Q: The target is mL53, a large-subunit protein of the mitochondrial ribosome, from a soft coral (Malacalcyonacea). The site spans several strands and neighboring loops, and the binder is an antibody Fv.

Target: MAAAKGLNLRFISKIKVVFNPFQWETASAREFLRILDTQTVRDSNPKCQIHSEISNKKNDPKIEVQFADKEAMVLDTGNMKVVDILSQFNKKYKEKEQTS

Starting design: VH: QVQLQQSGAELVRPGASVTLSCKASGYTLTELDIHWVKQTPVHGLEWIGTIKLDIGVIAYNQKFKGKAILTAGKSSSTAYMELRSLTSEDSAVYYCTGETPYGYYWGQGTLVTVSA VL: DVVMTQTPLSLPVSLGDQASISCRSSQSYSEFDFFIDRHWYLQKPGQSPNLLIYKNQSNRSGVPDRFSGSGSGTDFTLKISRVEAEDLGVYFCSQEYGGLSTFGGGTKLEIK

Predicted starting complex, target first:
């Protein structure tokens, strides 16, 4: 329900964040990366690898996720606010929690 | 650091089952990813399966589905692998390994010999 | 099924030589390279395998600087800049994708 609930990486093995720091459209991906780098979020799964990639190309900003059960998720973040990104992660967390 | 102590050698007859154990110390078992590996001269190292207790996931190499069953006891900090319907092809050294965010740690191995 | 081909099978060297061991997977993972973990192990005679390179990362504590891992896509390599007598044994590569692991067939490093 609450999209602002803390991000938890329990079921995630790898996250890749791609953004161009000179494009306004990448602000949500950059802010999401800052949230990922907080101690509380990092501590929710120390095994989770996080990689950021800076692109000078016209590529849309995106977040790529590999879950521990081999499922993948790709978010095209150019049209998403940080709250929308977090909501997608929380939705997946709830789904994985129900089946674990 | 992380230490994995495996159960002792097994001499078993064809058709029997055996359960191997792997006791973890120096790290919380539920935070280790426990992998099981078979070693023979013919096939080298073969991954059998993985148990991730923190998220409730067990994955098997398709070759070993039905042969191996992975379990664990959290209170005893011990992972287990049952090998069923043993044949001479199951004679091998079996390792447990524990994966942390920083590395991979191997047990000393358990020799299983299947002999008529 | 992914097959890992490790070469050479046997590598005789003199002390101080540079040594190079290669692994190749049967499938291309170029678009998923970040999501593939690559490891190297050394098994000395009479011992269990022991980790040398975790997730293709050099400079691990307890591992000499002379060991380095590199590569991407289907090919990755272990290099030993100056072989020492303690480096004898069998080297194995591995690749992990989504929790599924595959090992190379091994390379026996022998001192001439």
């Amino acid at each position: 329900m609450a999209a602002a609930k803390g991000l938890n990486l329990r079921f995630i093995s790898k996250i890749k964040v791609v953004f161009n720091p000179f494009q306004w459209e990448t602000a949500s991906a950059r802010e999401f990366l800052r949230i990922l780098d907080t101690q509380t979020v990092r501590d929710s799964n120390p095994k989770c690898q996080i990689h950021s990639e800076i692109s000078n190309k016209k590529n849309d900003p995106k977040i790529e996720v590999q879950f521990a059960d081999k499922e993948a998720m790709v978010l095209d973040t150019g049209n998403m606010k940080v709250v929308d990104i977090l909501s997608q992660f929380n939705k997946k967390y709830k789904e994985k929690e129900q089946t674990s | 650091q992380v230490q994995l102590q495996q159960s002792g050698a097994e001499l078993v007859r064809p058709g029997a089952s055996v359960t191997l154990s792997c006791k973890a110390s120096g790290y919380t078992l539920t935070e280790l990813d426990i992998h099981w590996v078979k070693q023979t001269p013919v096939h080298g190292l073969e991954w059998i399966g993985t148990i991730k207790l923190d998220i409730g996931v067990i994955a098997y190499n398709q070759k070993f589905k039905g042969k191996a069953i992975l379990t664990a006891g959290k209170s005893s900090s011990t992972a287990y692998m049952e090998l069923r319907s043993l044949t001479s092809e199951d004679s091998a050294v079996y390792y447990c390994t524990g994966e942390t965010p920083y590395g991979y740690y191997w047990g000393q191995g358990t020799l299983v010999t299947v002999s008529a | 099924d992914v097959v890992m081909t490790q070469t050479p099978l046997s590598l005789p060297v003199s002390l101080g030589d540079q040594a190079s061991i290669s692994c190749r997977s049967s499938q291309s993972y170029s678009e998923f390279d970040f999501f593939i973990d690559r490891h190297w192990y050394l098994q000395k005679p009479g011992q269990s395998p022991n980790l040398l390179i975790y997730k293709n990362q050099s400079n691990r504590s307890g591992v000499p600087d002379r060991f380095s891992g590199s590569g991407s896509g289907t090919d990755f390599t272990l290099k030993i800049s100056r072989v020492e007598a303690e480096d004898l044994g069998v080297y194995f590569c591995s690749q992990e994708y989504g929790g599924l692991s595959t090992f190379g067939g091994g390379t026996k490093l022998e001192i001439k």

How should I read the answers?

A: Every structure and binding effect here is computed, not measured. H: and L: mark the antibody's heavy and light chains, each numbered sequentially rather than by an antibody scheme. Unprefixed residues are the target's.

Q: H:Ile55 in CDR-H2 rests against Arg10, Phe11 and Ala68, and H:Pro101 in CDR-H3 against Pro46 and Lys47. What's the predicted effect of H:Ile55→Val with H:Pro101→Tyr?

A: Positive. This mutant becomes the current lead. Valine keeps Arg10 and Phe11, and tyrosine keeps Lys47, although L:Leu100 leaves Lys70. The ring may suit lysine's long hydrocarbon stem, but neither replacement can be credited alone.

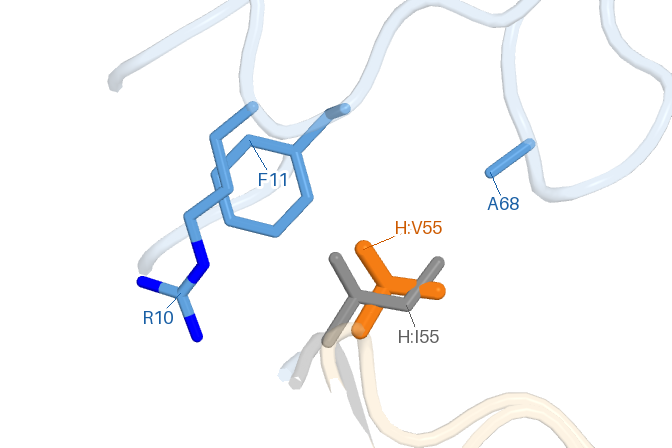
H:Ile55→Val beside Arg10, Phe11 and Ala68, with the old side chain gray, the new one orange and target residues blue. Here and below, any dashes link polar atoms that lie close in one sampled model; the description keeps to bonds found in a majority of the models.

Q: H:Val55 contacts Arg10 and Phe11, while L:Gly99 in CDR-L3 grazes Lys70. If we make H:Val55→Asp and L:Gly99→Glu, do we lose affinity?

A: Yes, predicted affinity falls sharply, and no reliable pose emerges. Burying a carboxylate against Phe11 may cost more than nearby Arg10 repays.

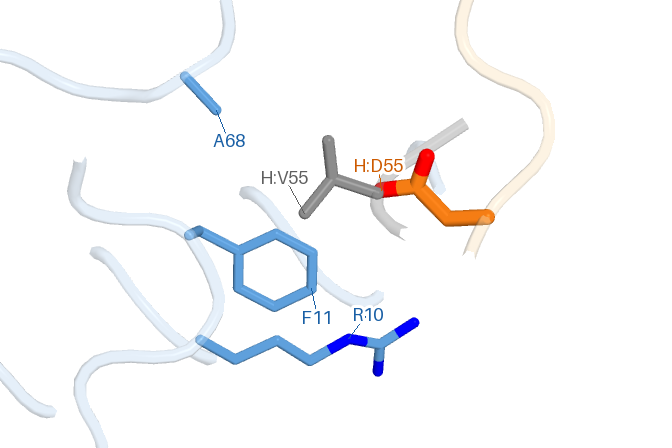
H:Val55→Asp overlaid on the earlier pose, with Arg10, Phe11 and Ala68.

Q: L:Asp37 in CDR-L1 forms a salt bridge with Lys14, and L:Gly99 skims Lys70. Does L:Asp37→Glu with L:Gly99→His compromise binding relative to the current lead?

A: Yes, severely in the prediction, leaving the placement uncertain. Glutamate keeps the charge, but its extra length may misalign the bridge. Histidine's bulk could also contribute.

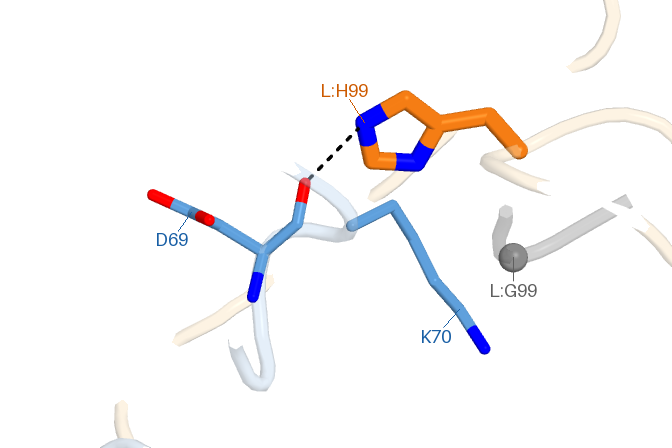
L:Gly99→His beside Asp69 and Lys70.

Q: H:Val57 in CDR-H2 lies against Asp69, and L:Gly98 in CDR-L3 brushes Gln66 and Lys70. What's the effect of H:Val57→Lys with L:Gly98→Leu?

A: Negative, as computed. Lysine looks complementary to Asp69, but without a dependable pose, contacts cannot explain the loss.

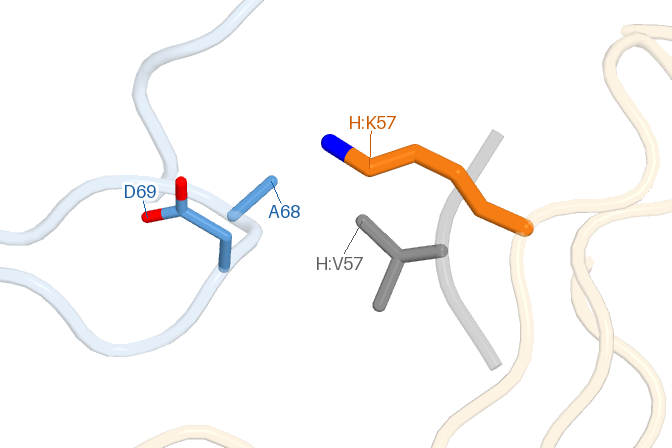
H:Val57→Lys overlaid on the earlier pose, with Ala68 and Asp69.

Q: L:Ile36 in CDR-L1 just reaches Lys14, as L:Gly99 does Lys70. If we make L:Ile36→Val and L:Gly99→Arg, do we lose affinity?

A: Yes, expected affinity falls, and the pose is unresolved. Arginine may repel Lys70, or the smaller valine may support its loop less well.

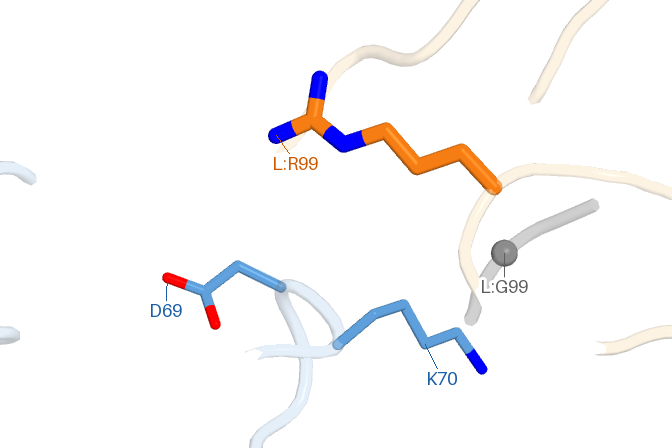
L:Gly99→Arg near Asp69 and Lys70.

Q: H:Tyr101 leans on Lys47. L:Phe34 in CDR-L1 makes a backbone hydrogen bond to Lys14 and nestles among Lys14, Lys16, Gln49 and His51. Does H:Tyr101→Asn with L:Phe34→Leu compromise binding?

A: Yes, predicted binding suffers greatly, with no trustworthy pose. Removing both rings probably sacrifices broad packing surfaces against the lysine stems.

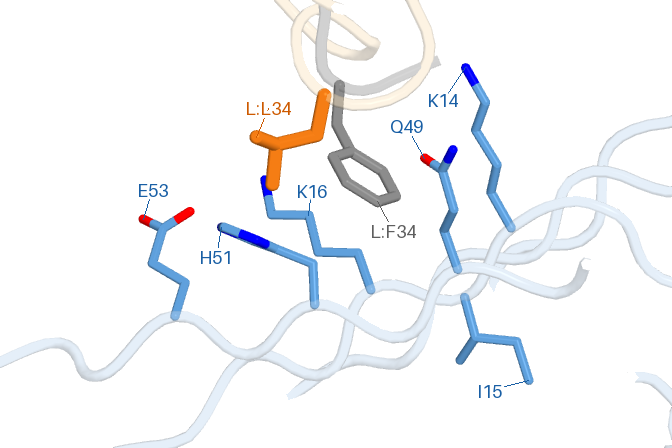
L:Phe34→Leu among Lys14, Ile15, Lys16, Gln49 and His51.

Q: H:Asp54 in CDR-H2 has a backbone hydrogen bond to Arg10 and a salt bridge with Lys47. L:Ser101 in CDR-L3 has no stable target contact. What's the effect of H:Asp54→Phe with L:Ser101→Val?

A: Positive in the prediction, so both carry forward. Phenylalanine keeps the backbone bond and packs against Arg10 and Asn45, while H:Glu31 regains a backbone bond to Lys47. Valine makes no lasting contact. The packing plausibly outweighs the lost bridge, though valine could help indirectly.

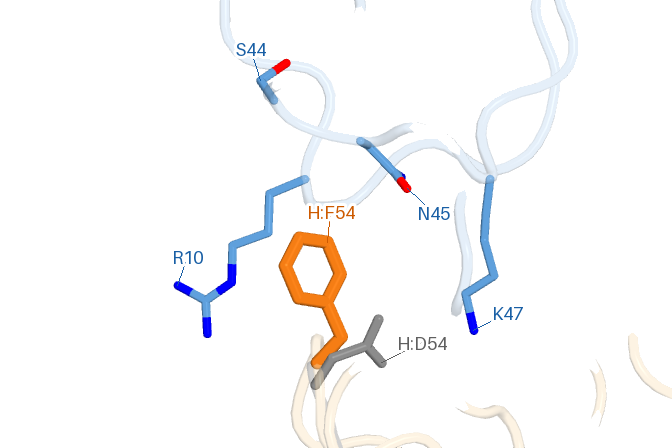
H:Asp54→Phe with Arg10, Ser44, Asn45 and Lys47.

Q: H:Phe54 now engages Arg10 and Asn45, and H:Tyr101 covers Pro46 and Lys47. If we make H:Phe54→Ala and H:Tyr101→Asp, do we lose affinity?

A: Yes, computed affinity drops steeply, and no clear pose remains. A possible charge pair with Lys47 apparently cannot replace the aromatic surfaces.

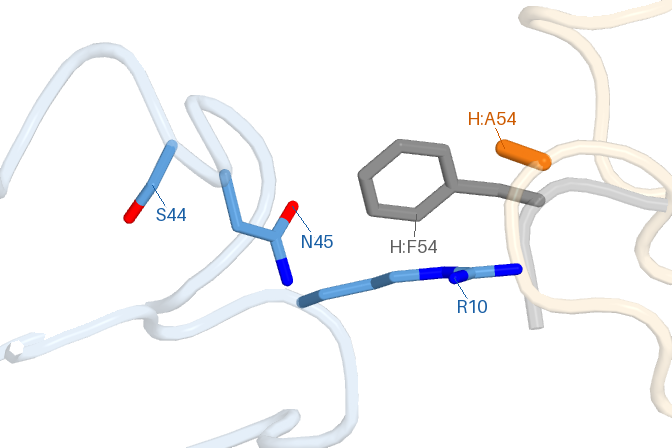
H:Phe54→Ala with Arg10, Ser44 and Asn45.

Q: H:Val55 touches Arg10, Phe11 and Ala68, while L:Phe32 in CDR-L1 has no consistent target partner. Does H:Val55→Asp with L:Phe32→Lys compromise binding?

A: Yes, modelled binding weakens. Neither new residue holds the target, and the antibody shifts. L:Glu31 and L:Phe35 pick up Lys16, but heavy-chain bonds to Lys47 and Ala68 disappear. This again suggests that H:55 prefers a nonpolar side chain.

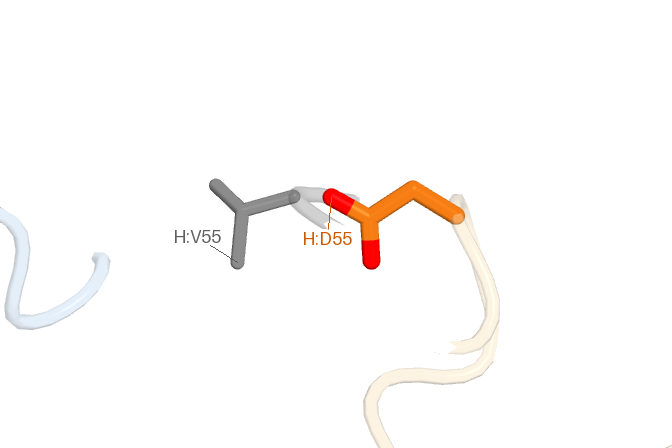
H:Val55→Asp with the old binder overlaid on the new pose and no target residue near enough to draw.

Q: H:Lys52 in CDR-H2 hydrogen-bonds to the Ala68 backbone, H:Val57 contacts Asp69, and L:Gly99 grazes Lys70. What's the effect of H:Lys52→Ile, H:Val57→Lys and L:Gly99→Asp together?

A: Positive, as predicted binding improves, and this becomes the current lead. In a shifted pose, isoleucine packs against Lys70, the new lysine hydrogen-bonds to the Asp69 backbone, and aspartate lightly touches Asp69 and Lys70. In CDR-H1, H:Asp33 moves its salt bridge from Lys47 to Lys70, and H:Glu31 trades its backbone bond to Lys47 for a bridge. H:Phe54 gains Phe11 but loses its bond to Arg10.

Removing a positive charge near Lys70 may permit this rearrangement. H:Val57→Lys also appears in an earlier losing mutant, so its companions seem to matter.

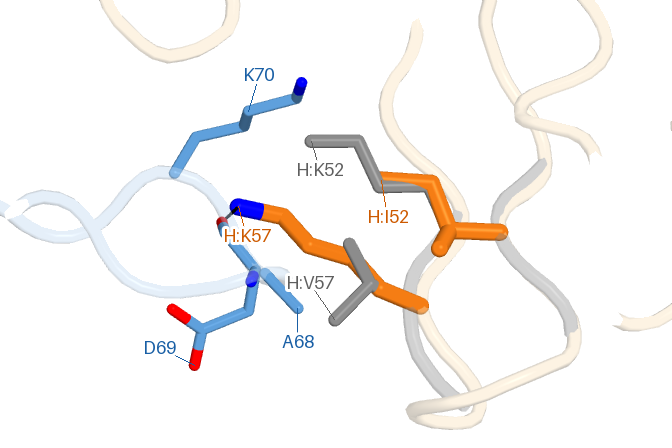
H:Lys52→Ile and H:Val57→Lys near Ala68, Asp69 and Lys70, with the old binder overlaid on the new pose.

Q: L:Phe35 in CDR-L1 lies across Glu64, Val65, Gln66, Ala72 and Val74, and L:Gly98 skims Lys70. If we make L:Phe35→Tyr and L:Gly98→Pro, do we lose affinity?

A: Yes, predicted affinity plunges, without a credible pose. The hydroxyl may fit this partly nonpolar patch poorly, or proline may distort CDR-L3.

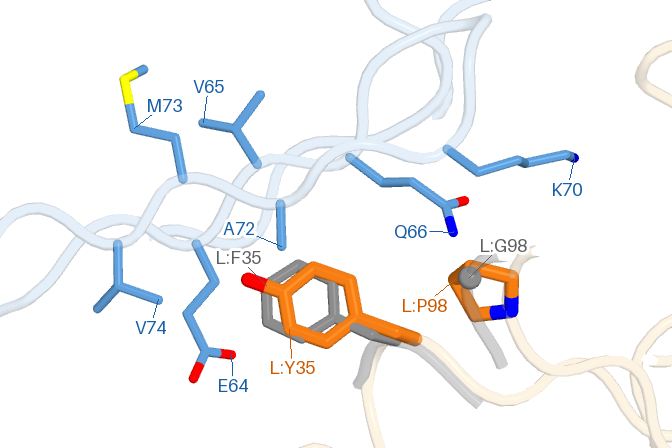
L:Phe35→Tyr and L:Gly98→Pro with Glu64, Val65, Gln66, Lys70, Ala72 and Val74.

Q: H:Val55 contacts Ala68 and Asp69, and H:Lys57 bonds to Asp69. L:Phe34 bonds to Lys14 and touches Lys14, Ile15, Lys16, His51 and Glu64. Do H:Val55→Ile, H:Lys57→His and L:Phe34→Met compromise binding?

A: Yes, the computed loss is large. Isoleucine meets Arg10 and Phe11, histidine touches Asp69 without the hydrogen bond, and methionine retains only Lys16 and His51. The pose shifts, returning H:Asp33 to Lys47 and pulling H:Ile52 off Lys70. Weaker anchoring by either chain may undo the previous rearrangement.

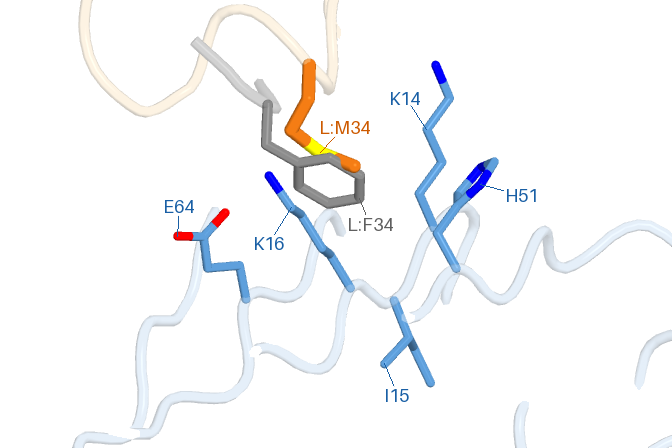
L:Phe34→Met among Lys14, Ile15, Lys16, His51 and Glu64.

Q: H:Tyr101 rests on Lys47, and L:Phe34 occupies its patch around Lys14 and His51. What's the effect of H:Tyr101→Glu with L:Phe34→Gln?

A: Strongly negative in the prediction, with no settled pose. Flexible polar side chains probably cannot reproduce the rings' packing, even beside lysines.

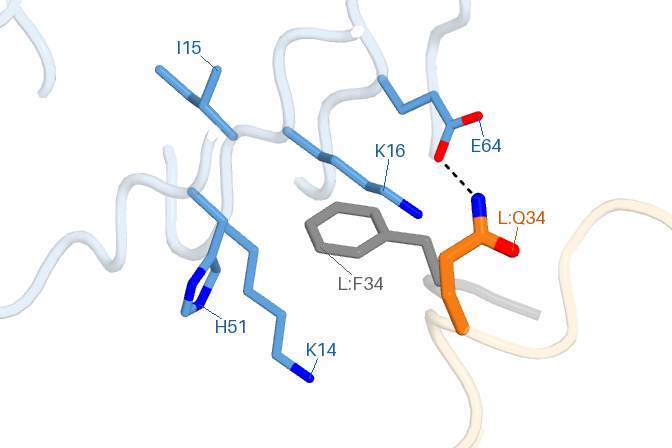
L:Phe34→Gln with Lys14, Ile15, Lys16, His51 and Glu64.

Q: H:Val55 sits against Ala68 and Asp69, and L:Phe34 on that same Lys14 patch. If we make H:Val55→Ile and L:Phe34→Tyr, do we lose affinity?

A: Yes, expected affinity falls a long way, and the placement is doubtful. Both additions are small, suggesting that at least one position has little spare room.

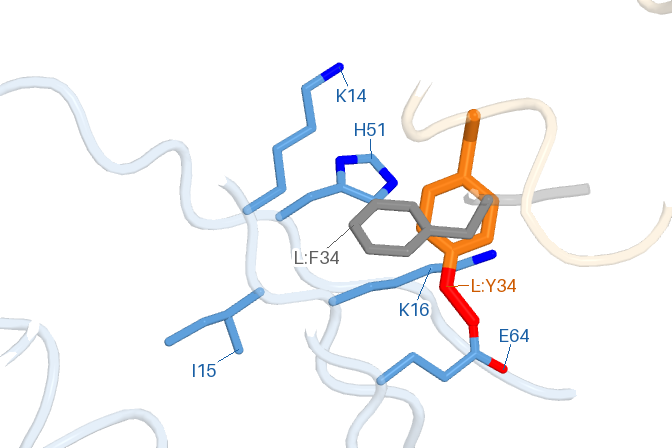
L:Phe34→Tyr beside Lys14, Ile15, Lys16, His51 and Glu64.

Q: L:Phe34 spans Lys14 to Lys16, His51 and Glu64, while L:Asp99 brushes Asp69 and Lys70. Does L:Phe34→Trp with L:Asp99→Ile compromise binding?

A: Yes, predicted binding declines. Tryptophan keeps most of the packing but loses Glu64 and the backbone bond to Lys14. Isoleucine meets Lys70. Despite new contacts elsewhere, L:Phe35 leaves Ala72 and Val74, and H:Lys57 loses its hydrogen bond. The larger ring may unseat its neighbor.

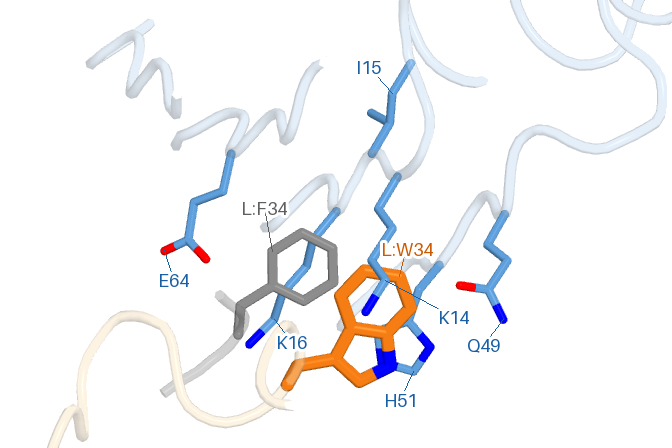
L:Phe34→Trp among Lys14, Ile15, Lys16, Gln49, His51 and Glu64.

Q: H:Tyr102 in CDR-H3 has no persistent target contact, and L:Gly98 just reaches Lys70. What's the effect of H:Tyr102→Phe with L:Gly98→Leu?

A: Positive, as computed, making this the current lead. Phenylalanine still lacks a stable contact, and leucine grazes Gln66, Lys70 and Ala72. L:Asp99 settles against Lys70, and L:Lys55 no longer sits close to the like-charged Lys14. The benefit may be indirect and depend on context, since L:Gly98→Leu also occurs in a losing mutant.

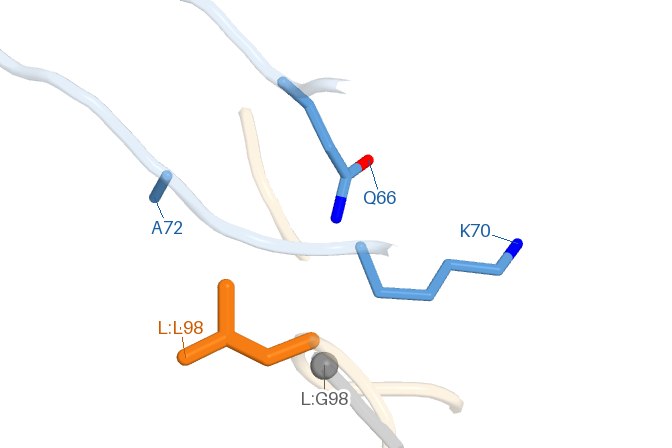
L:Gly98→Leu near Gln66, Lys70 and Ala72.

Q: H:Ile52 presses against Lys70, and L:Lys55 in CDR-L2 skims Gln49. If we make H:Ile52→Asn and L:Lys55→Arg, do we lose affinity?

A: Yes, predicted affinity falls heavily, with no convincing pose. Asparagine probably gives up nonpolar packing on Lys70, and arginine may bring positive charge toward Lys14.

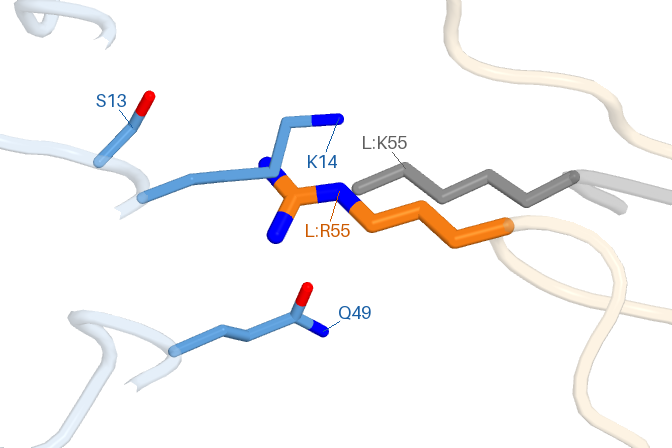
L:Lys55→Arg near Ser13, Lys14 and Gln49.

Q: Which design comes out best overall?

A: The one carrying H:Lys52→Ile, H:Asp54→Phe, H:Ile55→Val, H:Val57→Lys, H:Pro101→Tyr, H:Tyr102→Phe, L:Gly98→Leu, L:Gly99→Asp and L:Ser101→Val. It is predicted to bind far better than the start, with a confidently modelled interface.

Its sequence: VH: QVQLQQSGAELVRPGASVTLSCKASGYTLTELDIHWVKQTPVHGLEWIGTIILFVGKIAYNQKFKGKAILTAGKSSSTAYMELRSLTSEDSAVYYCTGETYFGYYWGQGTLVTVSA VL: DVVMTQTPLSLPVSLGDQASISCRSSQSYSEFDFFIDRHWYLQKPGQSPNLLIYKNQSNRSGVPDRFSGSGSGTDFTLKISRVEAEDLGVYFCSQEYLDLVTFGGGTKLEIK

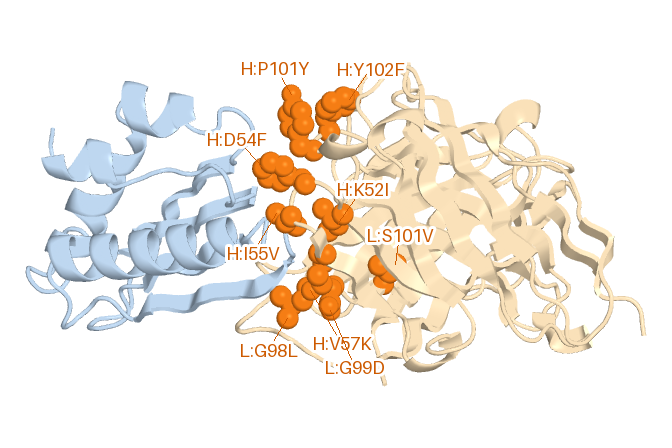
The final complex, with the target pale blue, the binder pale orange and side chains differing from the start as orange spheres.

Q: What does this target want from a binder?

A: The predictions favor acids that pair with its lysines: H:Glu31 with Lys47, H:Asp33 with Lys70 and L:Asp37 with Lys14. They also favor aromatic packing, with L:Phe34 around Lys14 and His51, L:Phe35 across the Val65 and Val74 strands, H:Phe54 against Arg10 and Phe11, and H:Tyr101 on Lys47. Around the loop from Ala68 to Lys70, they prefer nonpolar H:Ile52 and H:Val55, alongside H:Lys57 and L:Asp99.

They disfavor mutants that put aspartate at H:55, strip the ring from H:54 or H:101, lengthen L:Asp37, or replace L:Phe34 or L:Phe35, even with another aromatic. Every mutant combines replacements, so these preferences for individual positions remain inferences.